User: The target is a bacterial (2Fe-2S)-binding protein, or possibly one domain of it, and the starting design is a 65-residue minibinder.

Target: MRTYTVEVEGFEPFAIDEGAKLALAIERAGIDISHRCGGNARCTTCRVAFLSKEPPMGAKEHDCLEEDGVLGEFRLSCQIRADRDMRVRVLMRASEQGWDPGVELEP

Starting binder: GPGYVTLAEVEAMLRAILEEYRGRATEFDVRFPMREHIRQLPFISEEMRKEAFRLRRRMLEEEFQ

Here is the predicted structure of the unmutated complex.
């Protein structure tokens, strides 16, 4: 299984298997990223800013961000499957927002 | 003409959702049901759908700003 490295700014880098959901990998690394809708591109709380080259954006993510008027401002980590090394900043940590992370993420 | 959704009907739907959540949910919890209800509306033109999302953004800004 091919792996890549994810670096979340402010945390130790970790490995992610190719095709794995970025939001889930971040959570499993012990980082309390929000995912209020359970990773369905509906709530936009799984926000990351890319500090490295962004992967392509799928239609589901695009339409959600466009509907909210924030296209181009951040990415939805629940809609990103690992295809490269990634360096990102988590924008909405549940602890910082004062809420429960949300509905359980699916692989 | 056919029974196409009007902006007034959309507004009434969104206000009902907002009232149901008033005082007990974050903006992000309200954003999800509003998006889902707009996406599920039958007989809505693409232009009206875009206007529905603009209205939603304005209503959320007014309520949670």

What does the site look like?

Expert: The target's helices contribute Asp63, Cys64, Glu67 and Asp68, a mostly acidic patch. Its loops supply basic Arg36, Arg42 and Arg47, hydrophobic Met92 and Trp99, and the stretch from Ala41 to Thr45. The binder faces them with its second and third helices and a loop. All structures and outcomes here come from computed models of the interface, not from measurements.

User: What happens to the binder with E36D/R39E?

Expert: Predicted affinity decreases. In the starting design, Glu36 and Arg39 of the binder's second helix form salt bridges with target Arg42 and Glu67, respectively. The candidate has no reliable modelled pose. Aspartate shortens one reach and glutamate puts acid against acid, so either could be responsible.

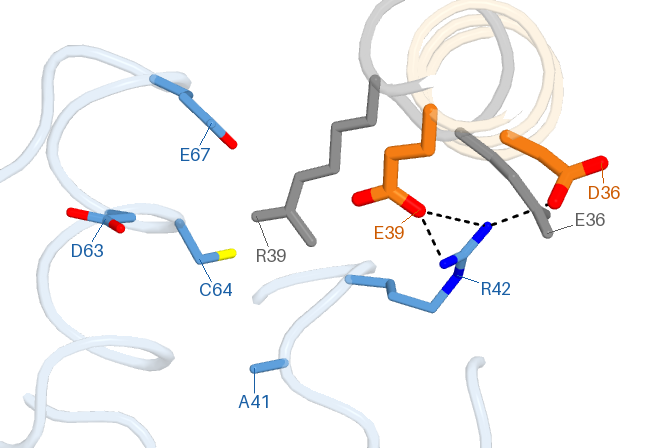
E36D/R39E near target Arg42 and Glu67, with old side chains gray, new ones orange and target residues blue. Dashes in these pictures mark polar contacts in a single prediction; the text follows the consensus of the predictions, so the two can differ.

User: And F53Y, in the third helix?

Expert: It is predicted to destabilize the complex greatly. Binder Phe53 rests against target Glu67, while the tyrosine version cannot be placed with confidence. The added hydroxyl may be hard to accommodate, though the contacts don't show why.

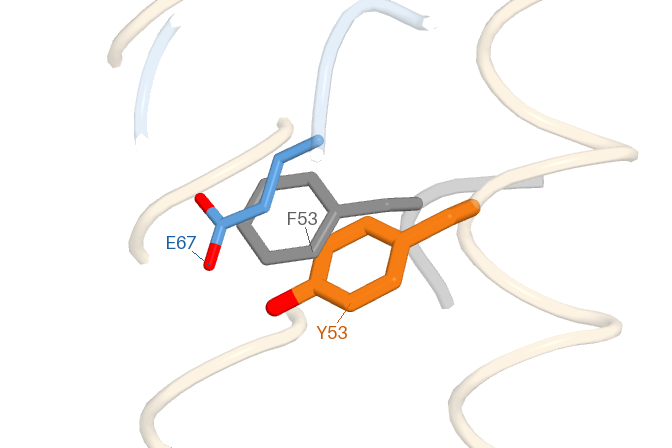
F53Y beside target Glu67.

User: What does R56S do?

Expert: Predicted affinity is lower. Arg56, in the binder's third helix, forms a salt bridge with target Asp68. The new pose is uncertain, but serine is presumably too short, and lacks the charge, to replace that link.

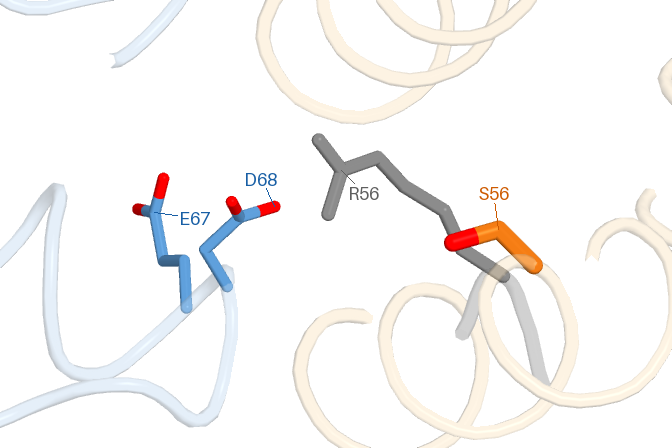
R56S near target Glu67 and Asp68.

User: How about T26D/R39L?

Expert: Predicted affinity falls sharply, and no dependable pose emerges. Binder Thr26, in a loop, touches target Trp99, an unlikely partner for aspartate. Leucine also cannot keep Arg39's salt bridge to target Glu67. The two effects can't be separated.

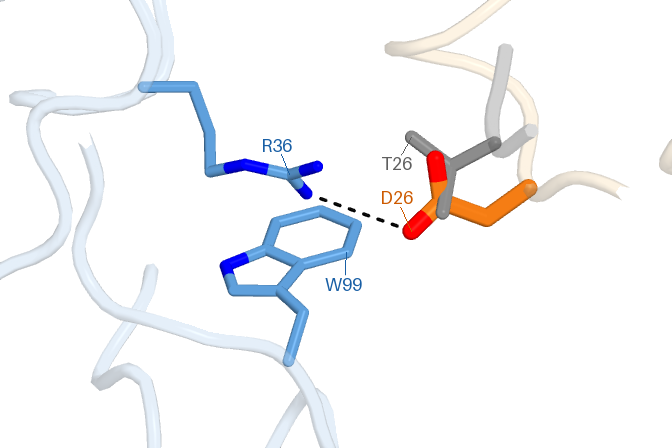
T26D with target Arg36 and Trp99.

User: What about R39Q alone?

Expert: This candidate has much lower predicted affinity and no settled pose. Neutral glutamine would ease possible repulsion from target Arg42 but give up the salt bridge to Glu67. The bridge seems to matter more, which fits the glutamate and leucine candidates too.

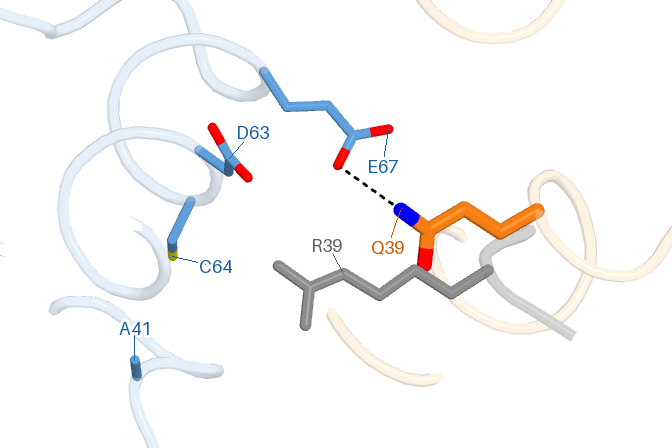
R39Q near target Asp63, Cys64 and Glu67.

User: How does D29N/F53W fare?

Expert: The pair is predicted to destabilize the complex severely. Asparagine removes the charge that pairs Asp29, in the binder's second helix, with target Arg36. Tryptophan enlarges the ring lying against target Glu67. With the pose unresolved, either remains a possible cause.

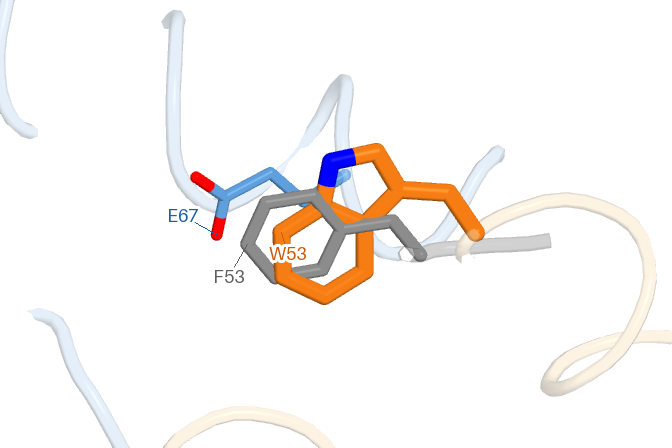
F53W beside target Glu67.

User: And D29Q/R56M?

Expert: Predicted affinity drops steeply, and the binder's placement is unclear. Both replacements are neutral, so the salt bridges to target Arg36 and Asp68 would be lost together. Methionine offers much of arginine's length without its attraction to an acid.

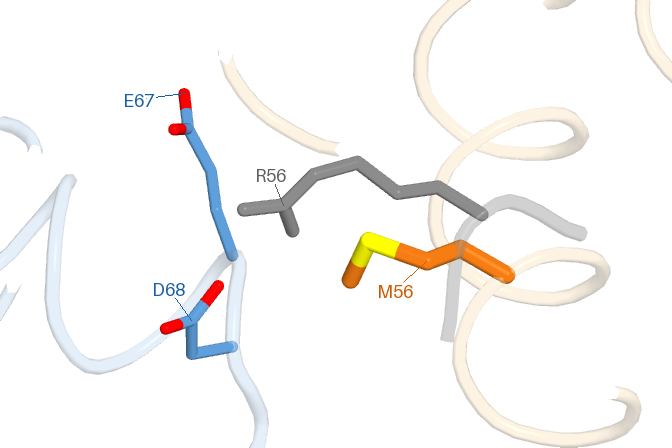
R56M near target Glu67 and Asp68.

User: What comes of D29M/R35K?

Expert: A large decrease in predicted affinity, with no trustworthy pose. Arg35, in the binder's second helix, bridges to target Glu67 and Asp68 and hydrogen-bonds to the backbone of Arg42. Lysine keeps the charge but lacks arginine's broad hydrogen-bonding head. However, methionine also forfeits the link to target Arg36, so lysine can't be judged alone.

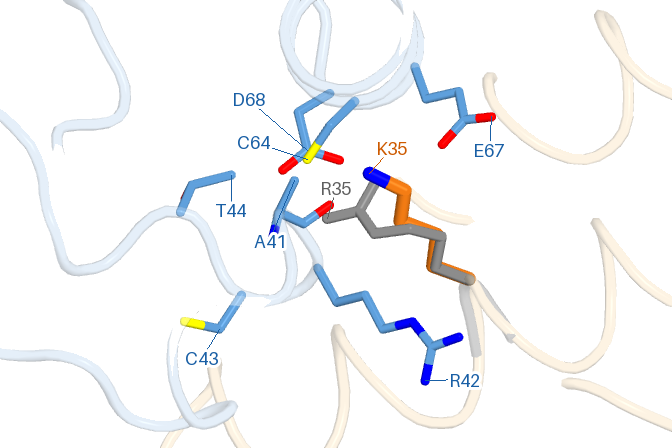
R35K, laid onto the earlier design's pose, near target Arg42, Glu67 and Asp68.

User: What about R31K/R35V?

Expert: Predicted affinity is far lower. Binder Arg31, also in the second helix, hydrogen-bonds to target Thr44 and pairs with Asp68, despite the positive Arg47 nearby. Lysine may not reproduce that geometry, and valine cannot supply Arg35's polar contacts. The model is too uncertain to show what survives.

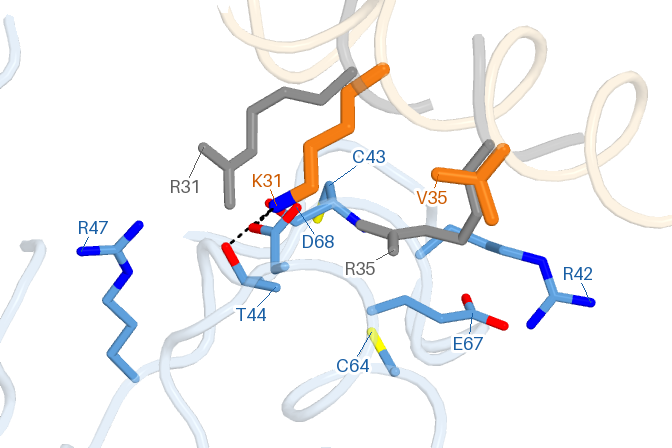
R31K/R35V among target Arg42, Thr44, Arg47, Glu67 and Asp68.

User: What is the effect of R57Y?

Expert: It is predicted to destabilize the complex strongly. Arg57, in the binder's third helix, hydrogen-bonds to the backbone of target Glu67 and lies along Asp68 and Gly69. No clear pose is found with tyrosine, whose rigid ring may fit less readily than a flexible chain.

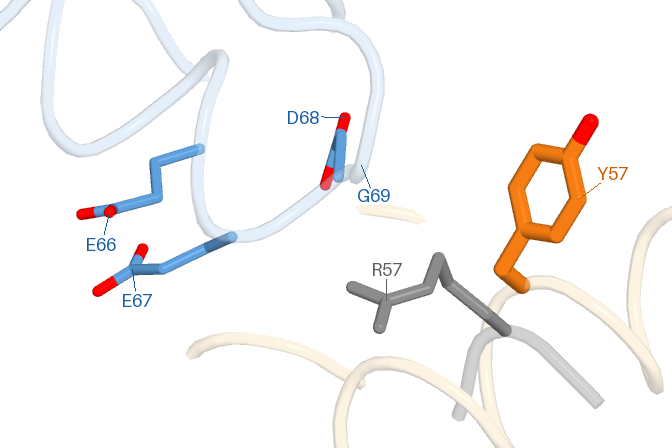
R57Y near target Glu67, Asp68 and Gly69.

User: And F32L/R35I?

Expert: Predicted affinity decreases greatly, and the pose is undetermined. Phe32, in the binder's second helix, leans on target Arg42, and leucine would offer less surface there. Isoleucine cannot make Arg35's salt bridges or hydrogen bond, so the pair says little about position 32 itself.

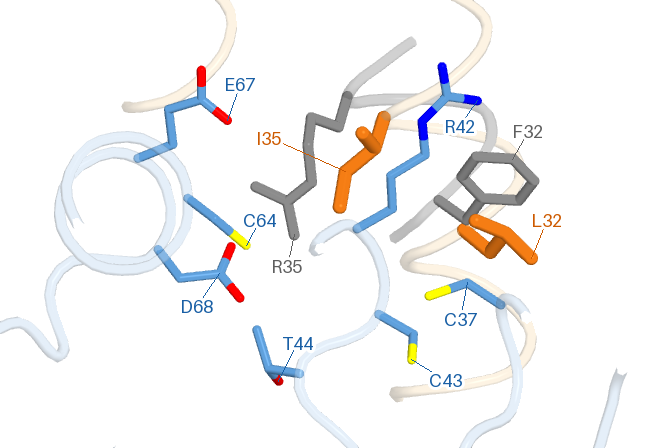
F32L/R35I near target Arg42, Glu67 and Asp68.

User: How does F28D do?

Expert: Its predicted affinity is much lower. Phe28, early in the binder's second helix, nestles among target Thr45, Arg47, Met92 and Trp99. The candidate lacks a credible pose, probably because a small, charged side chain cannot replace a ring against this partly hydrophobic surface.

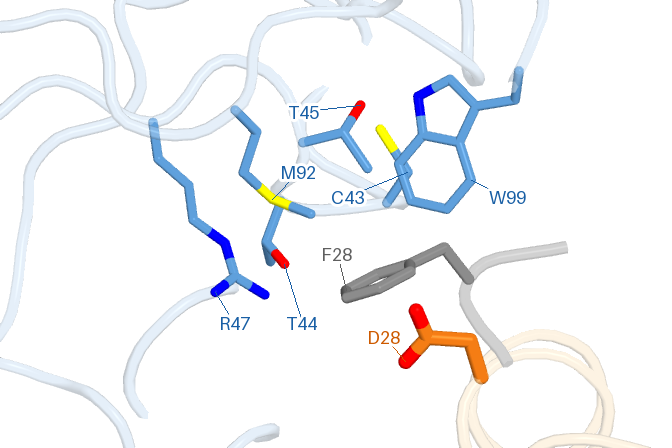
F28D among target Thr45, Arg47, Met92 and Trp99.

User: What about F28E/D29Q?

Expert: Together they are predicted to destabilize the complex greatly, leaving its arrangement in doubt. Glutamate is longer than aspartate but still trades the binder's ring for a charge, and glutamine gives up the salt bridge to target Arg36. Both may contribute.

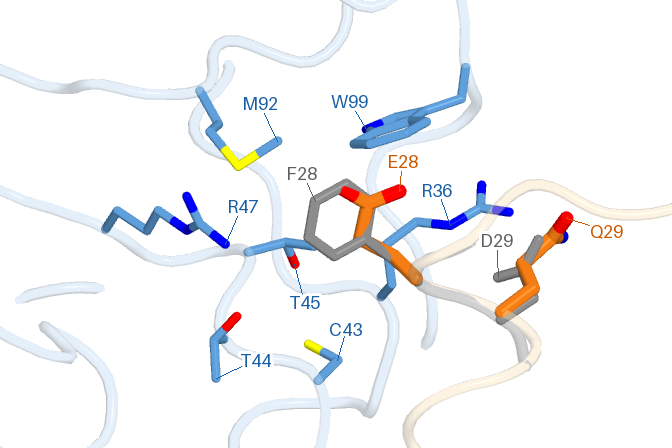
F28E/D29Q, laid onto the earlier design's pose, near target Arg36, Met92 and Trp99.

User: What does F32G do?

Expert: Predicted affinity increases greatly, making this the best design so far. Where the binder's ring lay against target Arg42, glycine only grazes it, and binder Phe28 also loses contact with target Arg47. These losses don't explain the gain. Removing bulk may let the helix settle better, but that is an inference.

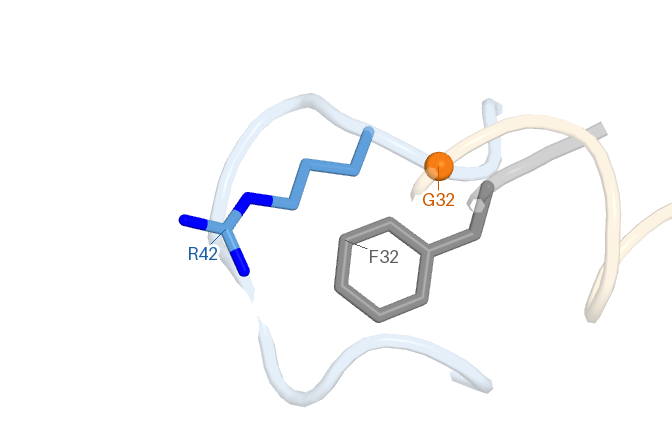
F32G beside target Arg42.

User: With Gly32 carried forward, what about D29Q?

Expert: Predicted affinity falls sharply relative to the best design so far. The salt bridge to target Arg36 dwindles to a faint contact, and binder Phe28 regaining target Arg47 doesn't compensate. This single mutation suggests that the acid matters, consistent with every earlier candidate that neutralized it. Asp29 stays.

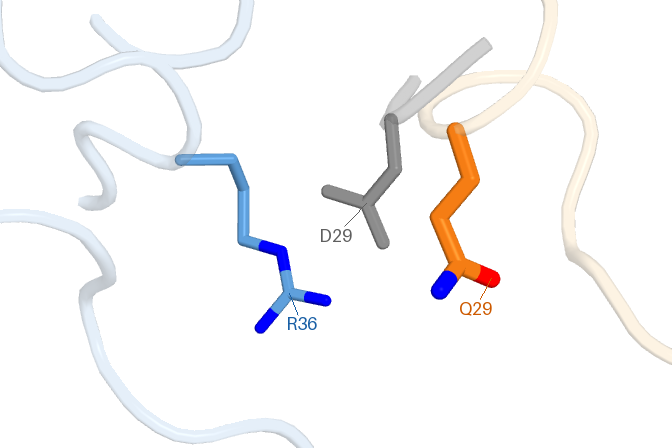
D29Q beside target Arg36.

User: And T26I on the Gly32 design?

Expert: It is predicted to stabilize the complex and joins Gly32 in the best design so far. Binder Thr26 touched only target Trp99, whereas isoleucine reaches Arg36 as well. A nonpolar side chain plausibly suits both the tryptophan ring and the arginine's hydrocarbon stem.

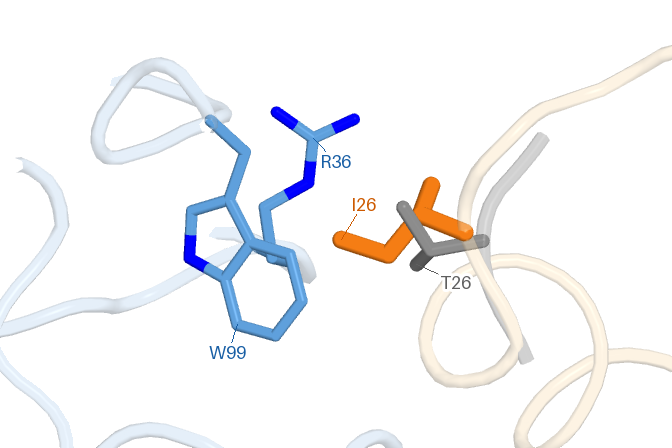
T26I with target Arg36 and Trp99.

User: What happens if R35L is added?

Expert: Predicted affinity is far lower, so Arg35 is retained. In the best design so far, it hydrogen-bonds to the backbones of target Arg42 and Cys64 and forms salt bridges with Glu67 and Asp68. Leucine merely touches Glu67. Losing that polar network is the likely cause, and may have hurt the earlier candidates mutated here.

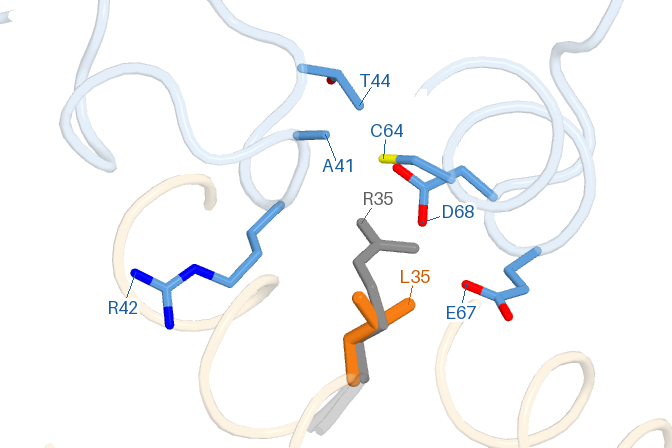
R35L among target Arg42, Cys64, Glu67 and Asp68.

User: How about I26V/R57M?

Expert: Predicted affinity is higher than for the best design so far, and both mutations are kept. Binder Val26 preserves isoleucine's contacts with target Arg36 and Trp99. Met57 stays against target Asp68 but loses arginine's hydrogen bond to the Glu67 backbone and its contact with Gly69. That bond therefore seems dispensable, though the contacts neither explain the gain nor assign it to either mutation.

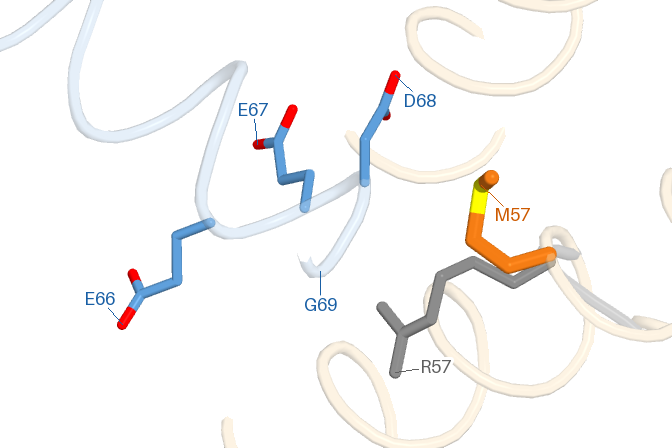
R57M near target Glu67, Asp68 and Gly69.

User: Which design is best overall?

Expert: The one carrying T26V/F32G/R57M. Its predicted affinity is much higher than the starting design's, and its interface is modelled with confidence.

Final binder: GPGYVTLAEVEAMLRAILEEYRGRAVEFDVRGPMREHIRQLPFISEEMRKEAFRLRMRMLEEEFQ

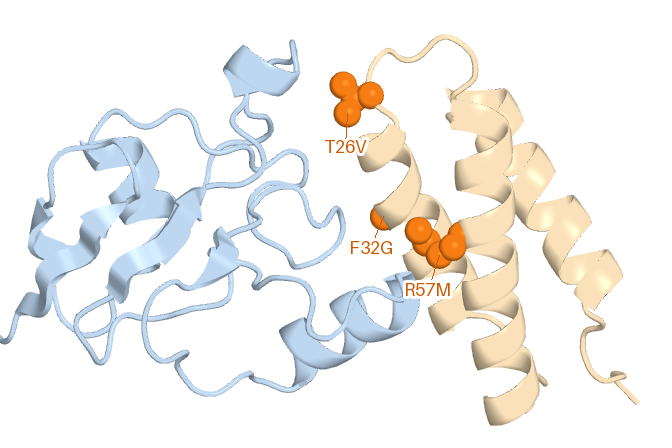
The final complex, with the target pale blue, the binder pale orange and side chains that differ from the start as orange spheres.

User: So what does this target want from a binder?

Expert: The predictions favor arginines at binder positions 35, 39 and 56, facing target Glu67 and Asp68, and an aspartate at 29 to meet target Arg36. Binder Arg31 and Glu36 also keep salt bridges, to target Asp68 and Arg42, though neither is tested alone.

For packing, they favor phenylalanine at binder position 28, against target Met92 and Trp99, and at 53, against target Glu67. Position 26 suits a branched nonpolar residue, and 32 does much better with glycine than phenylalanine. Flexible methionine is accommodated at 57, at least alongside Val26.

The changes to avoid, by these predictions, are neutralizing the salt bridges at binder positions 29, 35, 39 and 56, placing an acid at 28, and putting tyrosine at 53 or 57.